The target is a beta/gamma crystallin domain-containing protein from Actinoallomurus.

Target sequence: MISVSRKPIKCAGIIAGAATLFMSLFSGPAFAINDVDCVSSDFLQIWYHDGEHSYESLCFANSGTIFPWGHNTIRWIDKVSTGNNDVIIHDDNRTDVYISRWNIVTYPNRPMATNHLTIQ

Starting binder sequence: MIKKLDDSESIFPGESAEIYELDGIRFYFFEDGSVVIQVPAGKEEIYKDLMSRFSDSDFSGLRDYLEELLEQ

Structure prediction before any mutation:
């Protein structure tokens, strides 16, 4: 990105439109689930914590199974917005949780202990 | 038009919930505090609005609003 040098001078600001397209590039393979920027309600979005922290969020697109934090790490999912995706949340302690597309779900008293999820 | 549905219309068998339907959108309020909102396809602008509100709003406020609509 040509950075906009701020003050001094002036032929610096090229490329703004192109930079937007470049930054929105296909972030992953066409047939594999991947992390994406949370910029559309079409994406699966999860809100989670690691026991002591405020909510963090991740977004996903494309079918497949992903371990967002690695195979050995569990996070607690408190809220899900499925967008245009049918989703399985794999709860390590219990039966998998199935959530259909266009659902917004909160679990304030039973967050899901999760290390992987699937978009079907 | 808003209506309150009884348990026989729930797609979550075995879990008791208060169920409201407003313009095809279903709101489930479960006894454990869980909430499910189901939006029909083709209403994506409403879906985006609901996502924004739940980021900033208490779910009890939503239920109270739906109850007020029922009284009208």
């Amino acid at each position: 990105m040509i950075s906009v040098s701020r003050k001094p001078i002036k032929c610096a600001g090229i490329i703004a439109g192109a930079a937007t397209l470049f930054m929105s590039l296909f972030s992953g393979p066409a047939f594999a689930i991947n992390d994406v920027d949370c910029v559309s309600s079409d994406f699966l979005q999860i809100w989670y914590h690691d026991g002591e922290h405020s909510y963090e969020s991740l977004c996903f697109a494309n079918s497949g199974t992903i371990f967002p934090w690695g195979h050995n790490t569990i996070r607690w999912i408190d809220k899900v917005s499925t967008g245009n995706n049918d989703v399985i949340i794999h709860d390590d302690n219990r039966t998998d949780v199935y959530i259909s597309r266009w659902n917004i779900v909160t679990y304030p008293n039973r967050p899901m202990a999760t290390n992987h999820l699937t978009i079907q | 038009m808003i209506k309150k549905l009884d348990d026989s219309e729930s797609i979550f068998p075995g879990e008791s919930a208060e169920i409201y339907e407003l313009d095809g959108i279903r709101f489930y309020f479960f006894e454990d505090g869980s909430v499910v909102i189901q939006v029909p396809a083709g209403k994506e602008e409403i879906y985006k609005d609901l996502m924004s509100r739940f980021s900033d709003s208490d779910f009890s406020g939503l239920r109270d609003y739906l109850e007020e609509l029922l009284e009208q």

All structures and binding outcomes here are computed predictions, not measurements.

Round 1 makes S34T/V35A/A41E in the binder. Ser34, on the fourth strand, only brushes target Thr106, Tyr107, Pro108 and Arg110. Val35 pairs its backbone with target Thr106, and the loop residue Ala41 grazes target Trp102. Predicted affinity increases, and this design becomes the baseline, the best so far, on which later mutations are made. Thr34 rests against target Tyr107 and hydrogen-bonds to target Arg110, while Ala35 and Glu41 contact the target much as their predecessors did. Threonine suits a strand and adds a methyl group while keeping a hydroxyl, so it is a plausible contributor, though this round cannot separate the mutations.

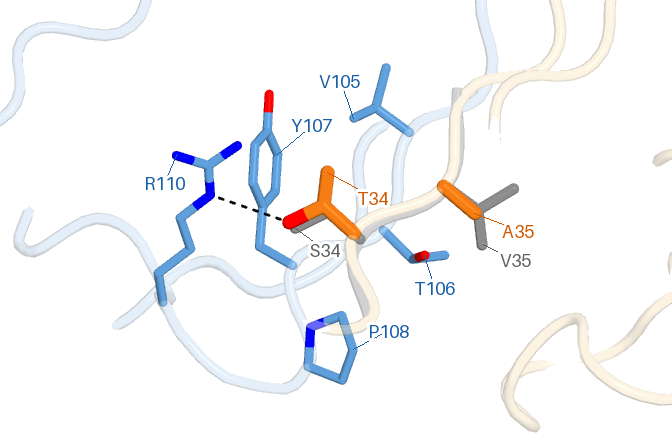
S34T/V35A beside target Thr106, Tyr107 and Arg110, with the old binder laid onto the new pose, old side chains in gray, new ones in orange and target residues in blue. Here and below, any dashes link polar atoms that lie close in one sampled model; the text follows the consensus of the predictions, so the two can differ.

Round 2 tries M51K/D56N. Met51, on the binder's first helix, lies against target Ser81 and Ile104, and Asp56 hardly reaches target Lys79. The variant outperforms the baseline in silico, so both mutations are carried forward. Lys51 stays against target Ser81 and hydrogen-bonds to it and to target Gln45, while Asn56 remains peripheral. Elsewhere, binder Lys48 meets target Ser41, and binder Gln38 and Tyr47 give up some hydrogen bonding. Lysine probably suits this polar patch because it ends in a good hydrogen-bond donor, although D56N may contribute too.

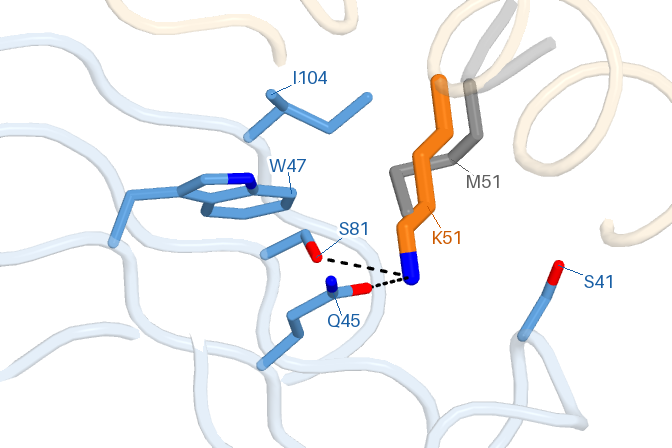
M51K among target Ser41, Gln45, Trp47, Ser81 and Ile104.

Round 3 applies E41A, restoring the original residue where binder Glu41 skims target Trp102. The ranking is about the same, and the baseline stands. Ala41 makes equally little contact, and binder Lys51 now touches target Trp47. This suggests that A41E had little to do with the gain in round 1.

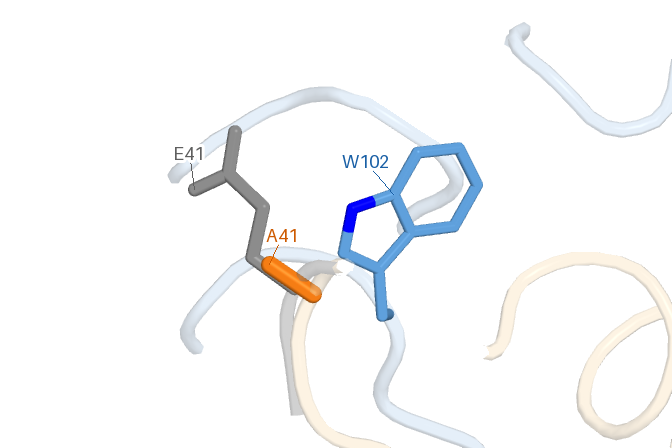
E41A next to target Trp102.

Round 4 makes E41Q at the same site on the fringe of target Trp102. Predicted affinity is essentially unchanged, so Glu41 stays. Glutamine also makes only glancing contact, and the position seems too peripheral for its charge to matter.

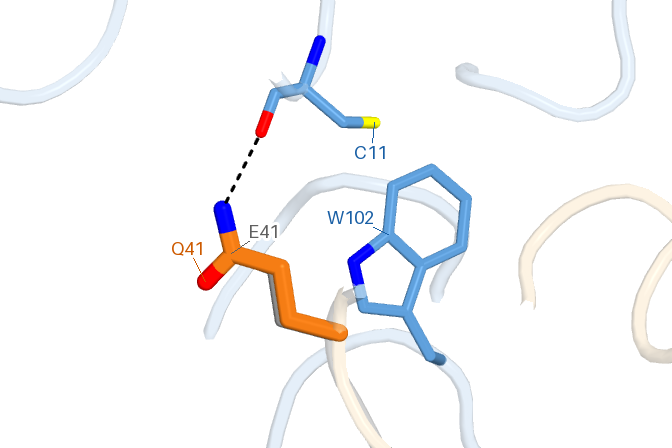
E41Q with target Cys11 and Trp102, the old binder laid onto the new pose.

Round 5 restores two starting residues with T34S/K51M. In the current baseline, Thr34 leans on target Tyr107, and Lys51 hydrogen-bonds to target Gln45 and Ser81. The variant ranks worse and is dropped. The pose shifts, Ser34 keeps only faint contact, and Met51 lies against target Ser41, Ser81 and Ile104 without lysine's side-chain hydrogen bonds. Other hydrogen bonds appear but evidently do not compensate. The result supports Thr34 and Lys51 as a pair without showing which matters more.

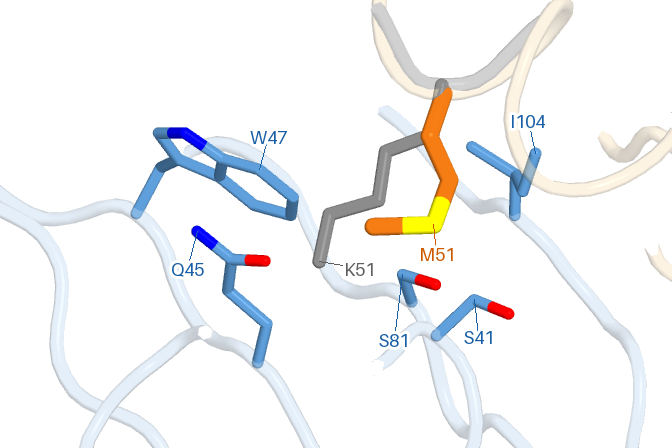
K51M near target Gln45, Ser81 and Ile104, the old binder laid onto the new pose.

Round 6 introduces I37Y on the binder's fourth strand, where Ile37 pairs backbone to backbone with target Ile104. Predicted affinity decreases, and Ile37 is retained. Tyr37 keeps the pairing and adds packing against target Ile104, but the binder moves, and its Glu44 and Lys48 lose contact with target Trp102 and Ser41, respectively. The larger ring may gain a local contact at the cost of displacing the helix.

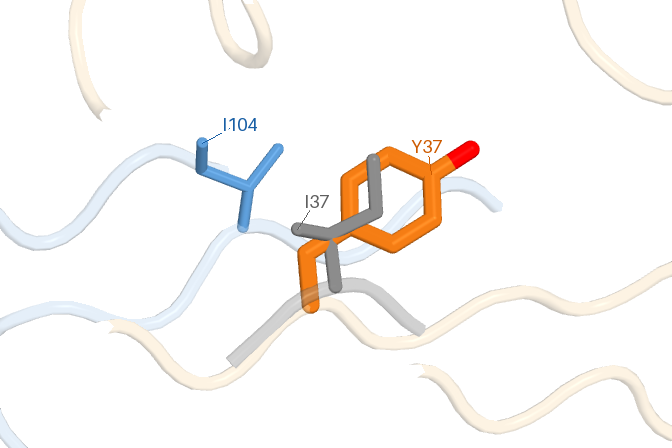
I37Y beside target Ile104, the old binder laid onto the new pose.

Round 7 tests T34W, replacing the threonine that sits against target Tyr107. This design underperforms the baseline in silico and is set aside. Trp34 spans target Val105 and Tyr107, while binder Tyr47 loses its contact with target Asn103. Covering more surface is not enough here. A compact, branched side chain with a hydroxyl may simply fit the site better.

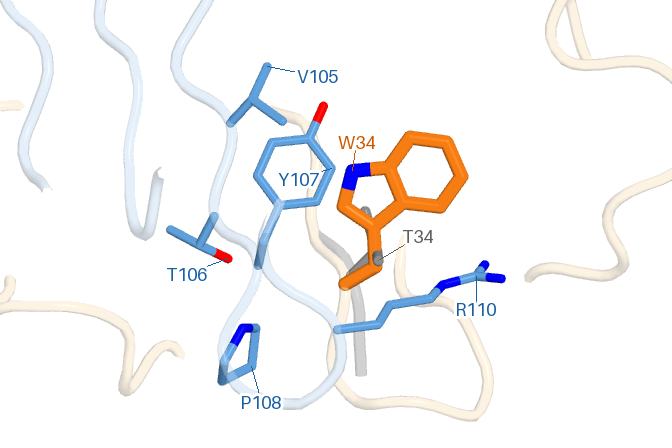
T34W alongside target Val105, Thr106, Tyr107, Pro108 and Arg110.

Round 8 makes Q38F, at a strand position that lies against target Asn103. Predicted affinity decreases sharply, and the binder keeps Gln38. Phe38 still touches target Asn103, and binder Tyr47 even regains a hydrogen bond to target Ser81, so the contacts do not explain the loss. One possibility is that a nonpolar ring is a poor neighbor for the asparagine's amide.

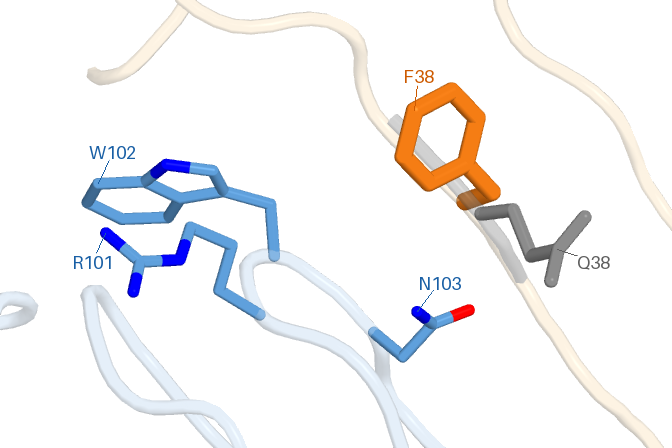
Q38F near target Arg101, Trp102 and Asn103.

Round 9 tries V39Y just past the end of the strand, where the backbone of binder Val39 hydrogen-bonds to that of target Trp102. The variant ranks far worse and is discarded. The prediction cannot place this binder reliably on the target, so there are no new contacts to interpret. Tyrosine may be too large for the end of the paired segment, but that is conjecture.

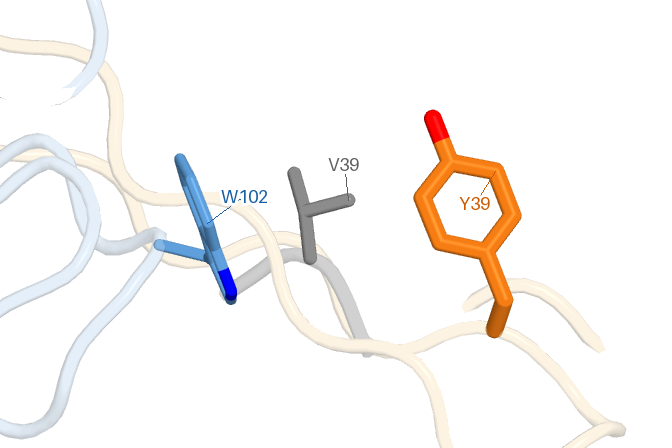
V39Y beside target Trp102, the variant laid onto the earlier design's pose.

Round 10 turns to the helix with Y47R. Binder Tyr47 nestles among target Ser41, Gly83, Trp102, Asn103 and Ile104, and hydrogen-bonds to the target backbone at Thr82 and Gly83. In silico the variant underperforms, leaving the baseline in place. Arg47 hydrogen-bonds to target Ser41 and still touches target Trp102, but the rest of the tyrosine's network is gone. Binder Glu44 also leaves target Trp102 and ends up near the like-charged target Asp42. Arginine has the reach, but apparently cannot replace a rigid ring tipped with a hydroxyl.

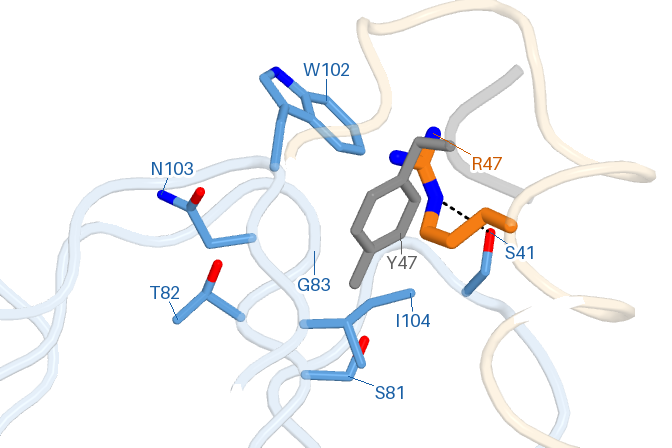
Y47R among target Ser41, Thr82, Gly83, Trp102, Asn103 and Ile104.

Round 11 makes Y47S, replacing the same tyrosine between target Ser41, Gly83 and Trp102. Predicted affinity decreases by a large margin, so Tyr47 stays. Ser47 scarcely reaches target Ser41 and Ile104, and binder Gln38 and Lys48 lose their contacts too. Serine keeps a hydroxyl but is probably too short to deliver it to the target backbone. Both substitutions suggest that this site needs the ring's bulk together with a well-placed polar tip.

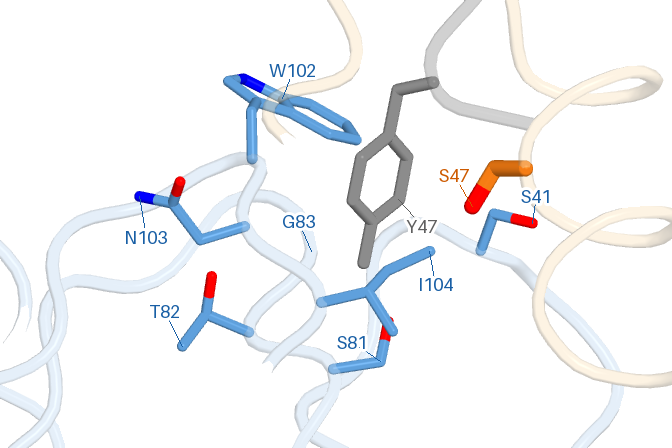
Y47S among target Ser41, Thr82, Gly83, Trp102, Asn103 and Ile104.

Round 12 combines A35I/E41D/F59I. Binder Ala35 pairs with the backbone of target Thr106, Glu41 grazes target Trp102, and the loop residue Phe59 rests on target Thr106. The variant ranks about level with the baseline and is not adopted. Ile35 preserves the pairing, Asp41 stays marginal, Ile59 nearly loses target Thr106, and binder Tyr47 gains a hydrogen bond to target Ser81. Position 35 may be tolerant because it works through its backbone, though gains and losses could also be cancelling.

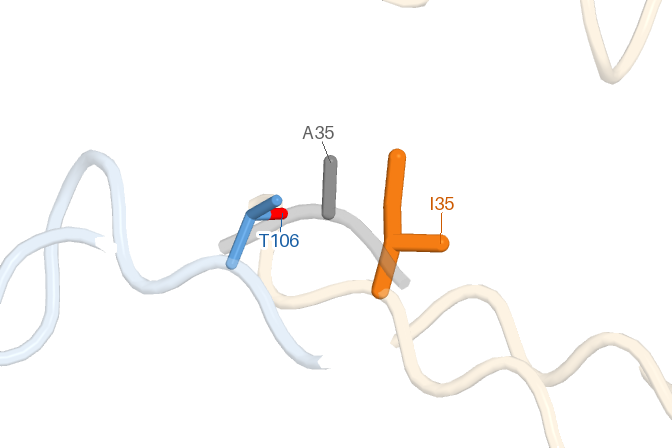
A35I opposite target Thr106.

Round 13 applies D32G/I37F. Binder Asp32, in a loop, has a backbone hydrogen bond to target Asn109 and lies against target Arg110, while Ile37 pairs with target Ile104. The design ranks worse, and neither mutation is kept. Gly32 holds the hydrogen bond but loses the arginine contact. Phe37 stays paired and presses on target Ile104, and although binder Gln38 and Tyr47 gain hydrogen bonds, binder Lys48 again leaves target Ser41. The resemblance to round 6 hints that aromatic rings fit poorly at position 37, but removing an acid beside an arginine could also be responsible.

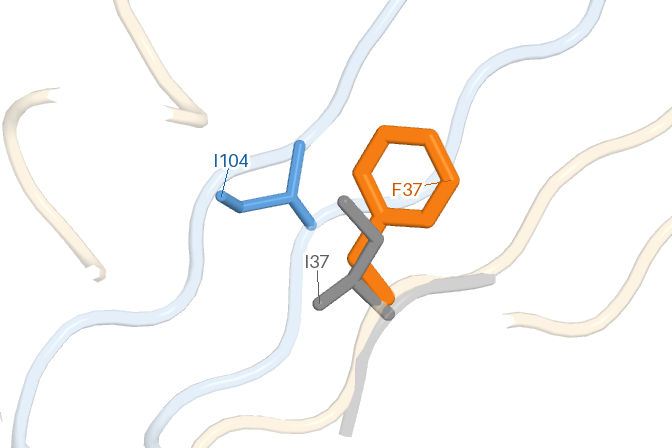
I37F beside target Ile104.

Round 14 tests S55D on the binder's first helix, where Ser55 makes a backbone hydrogen bond to target Lys79. Predicted affinity increases, and the mutation joins the baseline. Asp55 keeps that bond and settles against target Trp47, while binder Lys51 gains contact with target Ser41. As the only mutation, S55D earns the credit, and the added packing is a likely reason. A negative charge near target Lys79 may help as well, although no salt bridge is modelled between them.

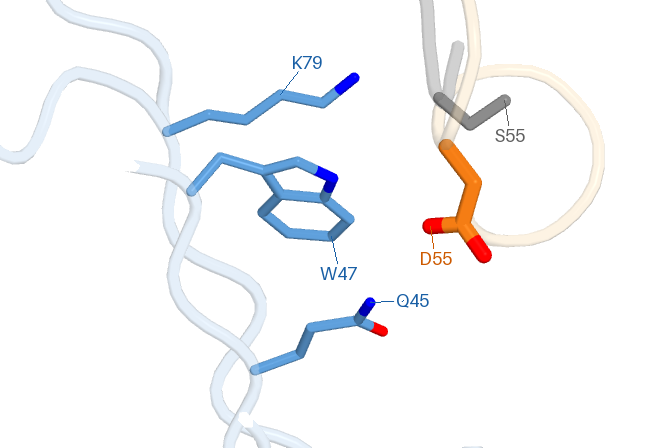
S55D with target Gln45, Trp47 and Lys79.

Round 15 makes E15Y/T34I/F59T. In the new baseline, the loop residue Glu15 forms a salt bridge with target Arg110, Thr34 hydrogen-bonds to that arginine and touches target Tyr107, and Phe59 covers target Ile104 and Thr106. The variant underperforms in silico and is dropped. In a shifted pose, Tyr15 only skims the target's N-terminal segment, Ile34 contacts target Ile2 and Tyr107, and Thr59 hydrogen-bonds to target Thr106. Binder Asp32 loses its own salt bridge to target Arg110, and binder Lys51 its hydrogen bond to target Ser81. Stripping the arginine of its polar partners is a plausible cause, though no single mutation can be blamed.

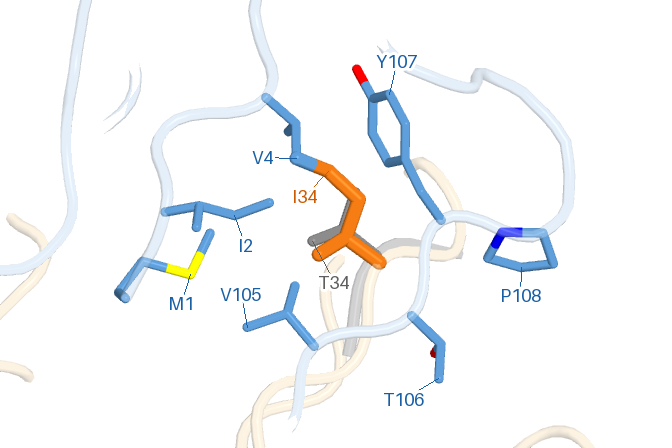
T34I near target Ile2, Val105 and Tyr107, the old binder laid onto the new pose.

Round 16 introduces A35P/V39K, at binder positions whose backbones pair with target Thr106 and Trp102, respectively. The result ranks far worse, and the baseline holds. The binder shifts so that Pro35 merely grazes target Pro108, and Lys39 pairs with target Ile104 in place of binder Ile37. Binder Asp32 and Thr34 lose their hydrogen bonds to target Asn109 and Arg110. Proline has no backbone amide hydrogen to donate, which could explain the slipped pairing. Lysine may share the blame, since replacing Val39 alone was also costly in round 9.

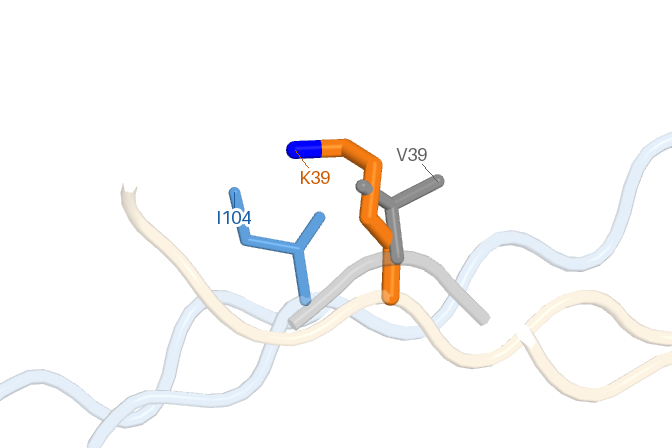
V39K beside target Ile104, the old binder laid onto the new pose.

Round 17 tries G33M on the binder's fourth strand, where glycine lightly touches target Thr106, Pro108 and Asn109. Predicted affinity holds about steady, and Gly33 remains. Met33 has the same faint contacts, suggesting that the added side chain finds little to engage.

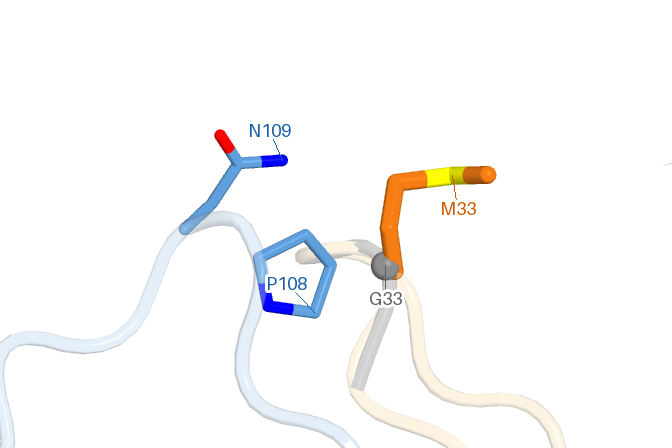
G33M near target Pro108 and Asn109, the old binder laid onto the new pose.

The best design overall is the baseline from round 14, carrying S34T/V35A/A41E/M51K/S55D/D56N. It ranks far better than the starting binder, and its interface is predicted with confidence.

Final binder sequence: MIKKLDDSESIFPGESAEIYELDGIRFYFFEDGTAVIQVPEGKEEIYKDLKSRFDNSDFSGLRDYLEELLEQ

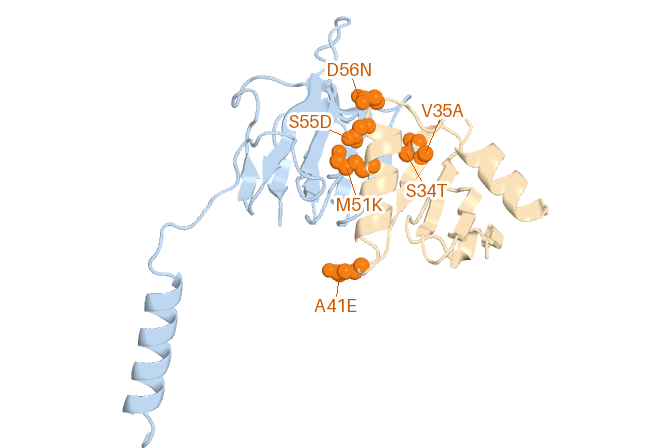
The final complex, with the target in pale blue, the binder in pale orange and the side chains that differ from the start as orange spheres.

Against this target, the predictions favor a binder built around strand pairing, with the backbones of binder positions 35, 37 and 39 matched to target Thr106, Ile104 and Trp102. Position 35 appears to accept alanine, valine or isoleucine, while the branched aliphatic Ile37 and Val39 are preferred over the larger replacements tried. Between them, binder Val36 lies against target Val105, and the polar Gln38 is favored beside target Asn103.

On the binder's helix, the predictions favor Tyr47, whose ring fills the site beside target Trp102 and whose hydroxyl reaches the target backbone at Thr82 and Gly83. They also favor Asp55 beside target Trp47 and Lys79, and probably a long hydrogen-bond donor, Lys51, facing target Gln45 and Ser81. Around target Arg110, the best model places the acidic Glu15 and Asp32 and the small, hydroxyl-bearing Thr34, though the evidence for these comes mostly from combined mutations. Binder positions 33 and 41 look indifferent to the changes tried.

The predictions argue against aromatic residues at binder positions 34, 37, 38 and 39 and against replacing Tyr47. More tentatively, they argue against proline in the paired strand and against removing the partners of target Arg110. An added contact tends not to pay when it unsettles the strand pairing or the helix.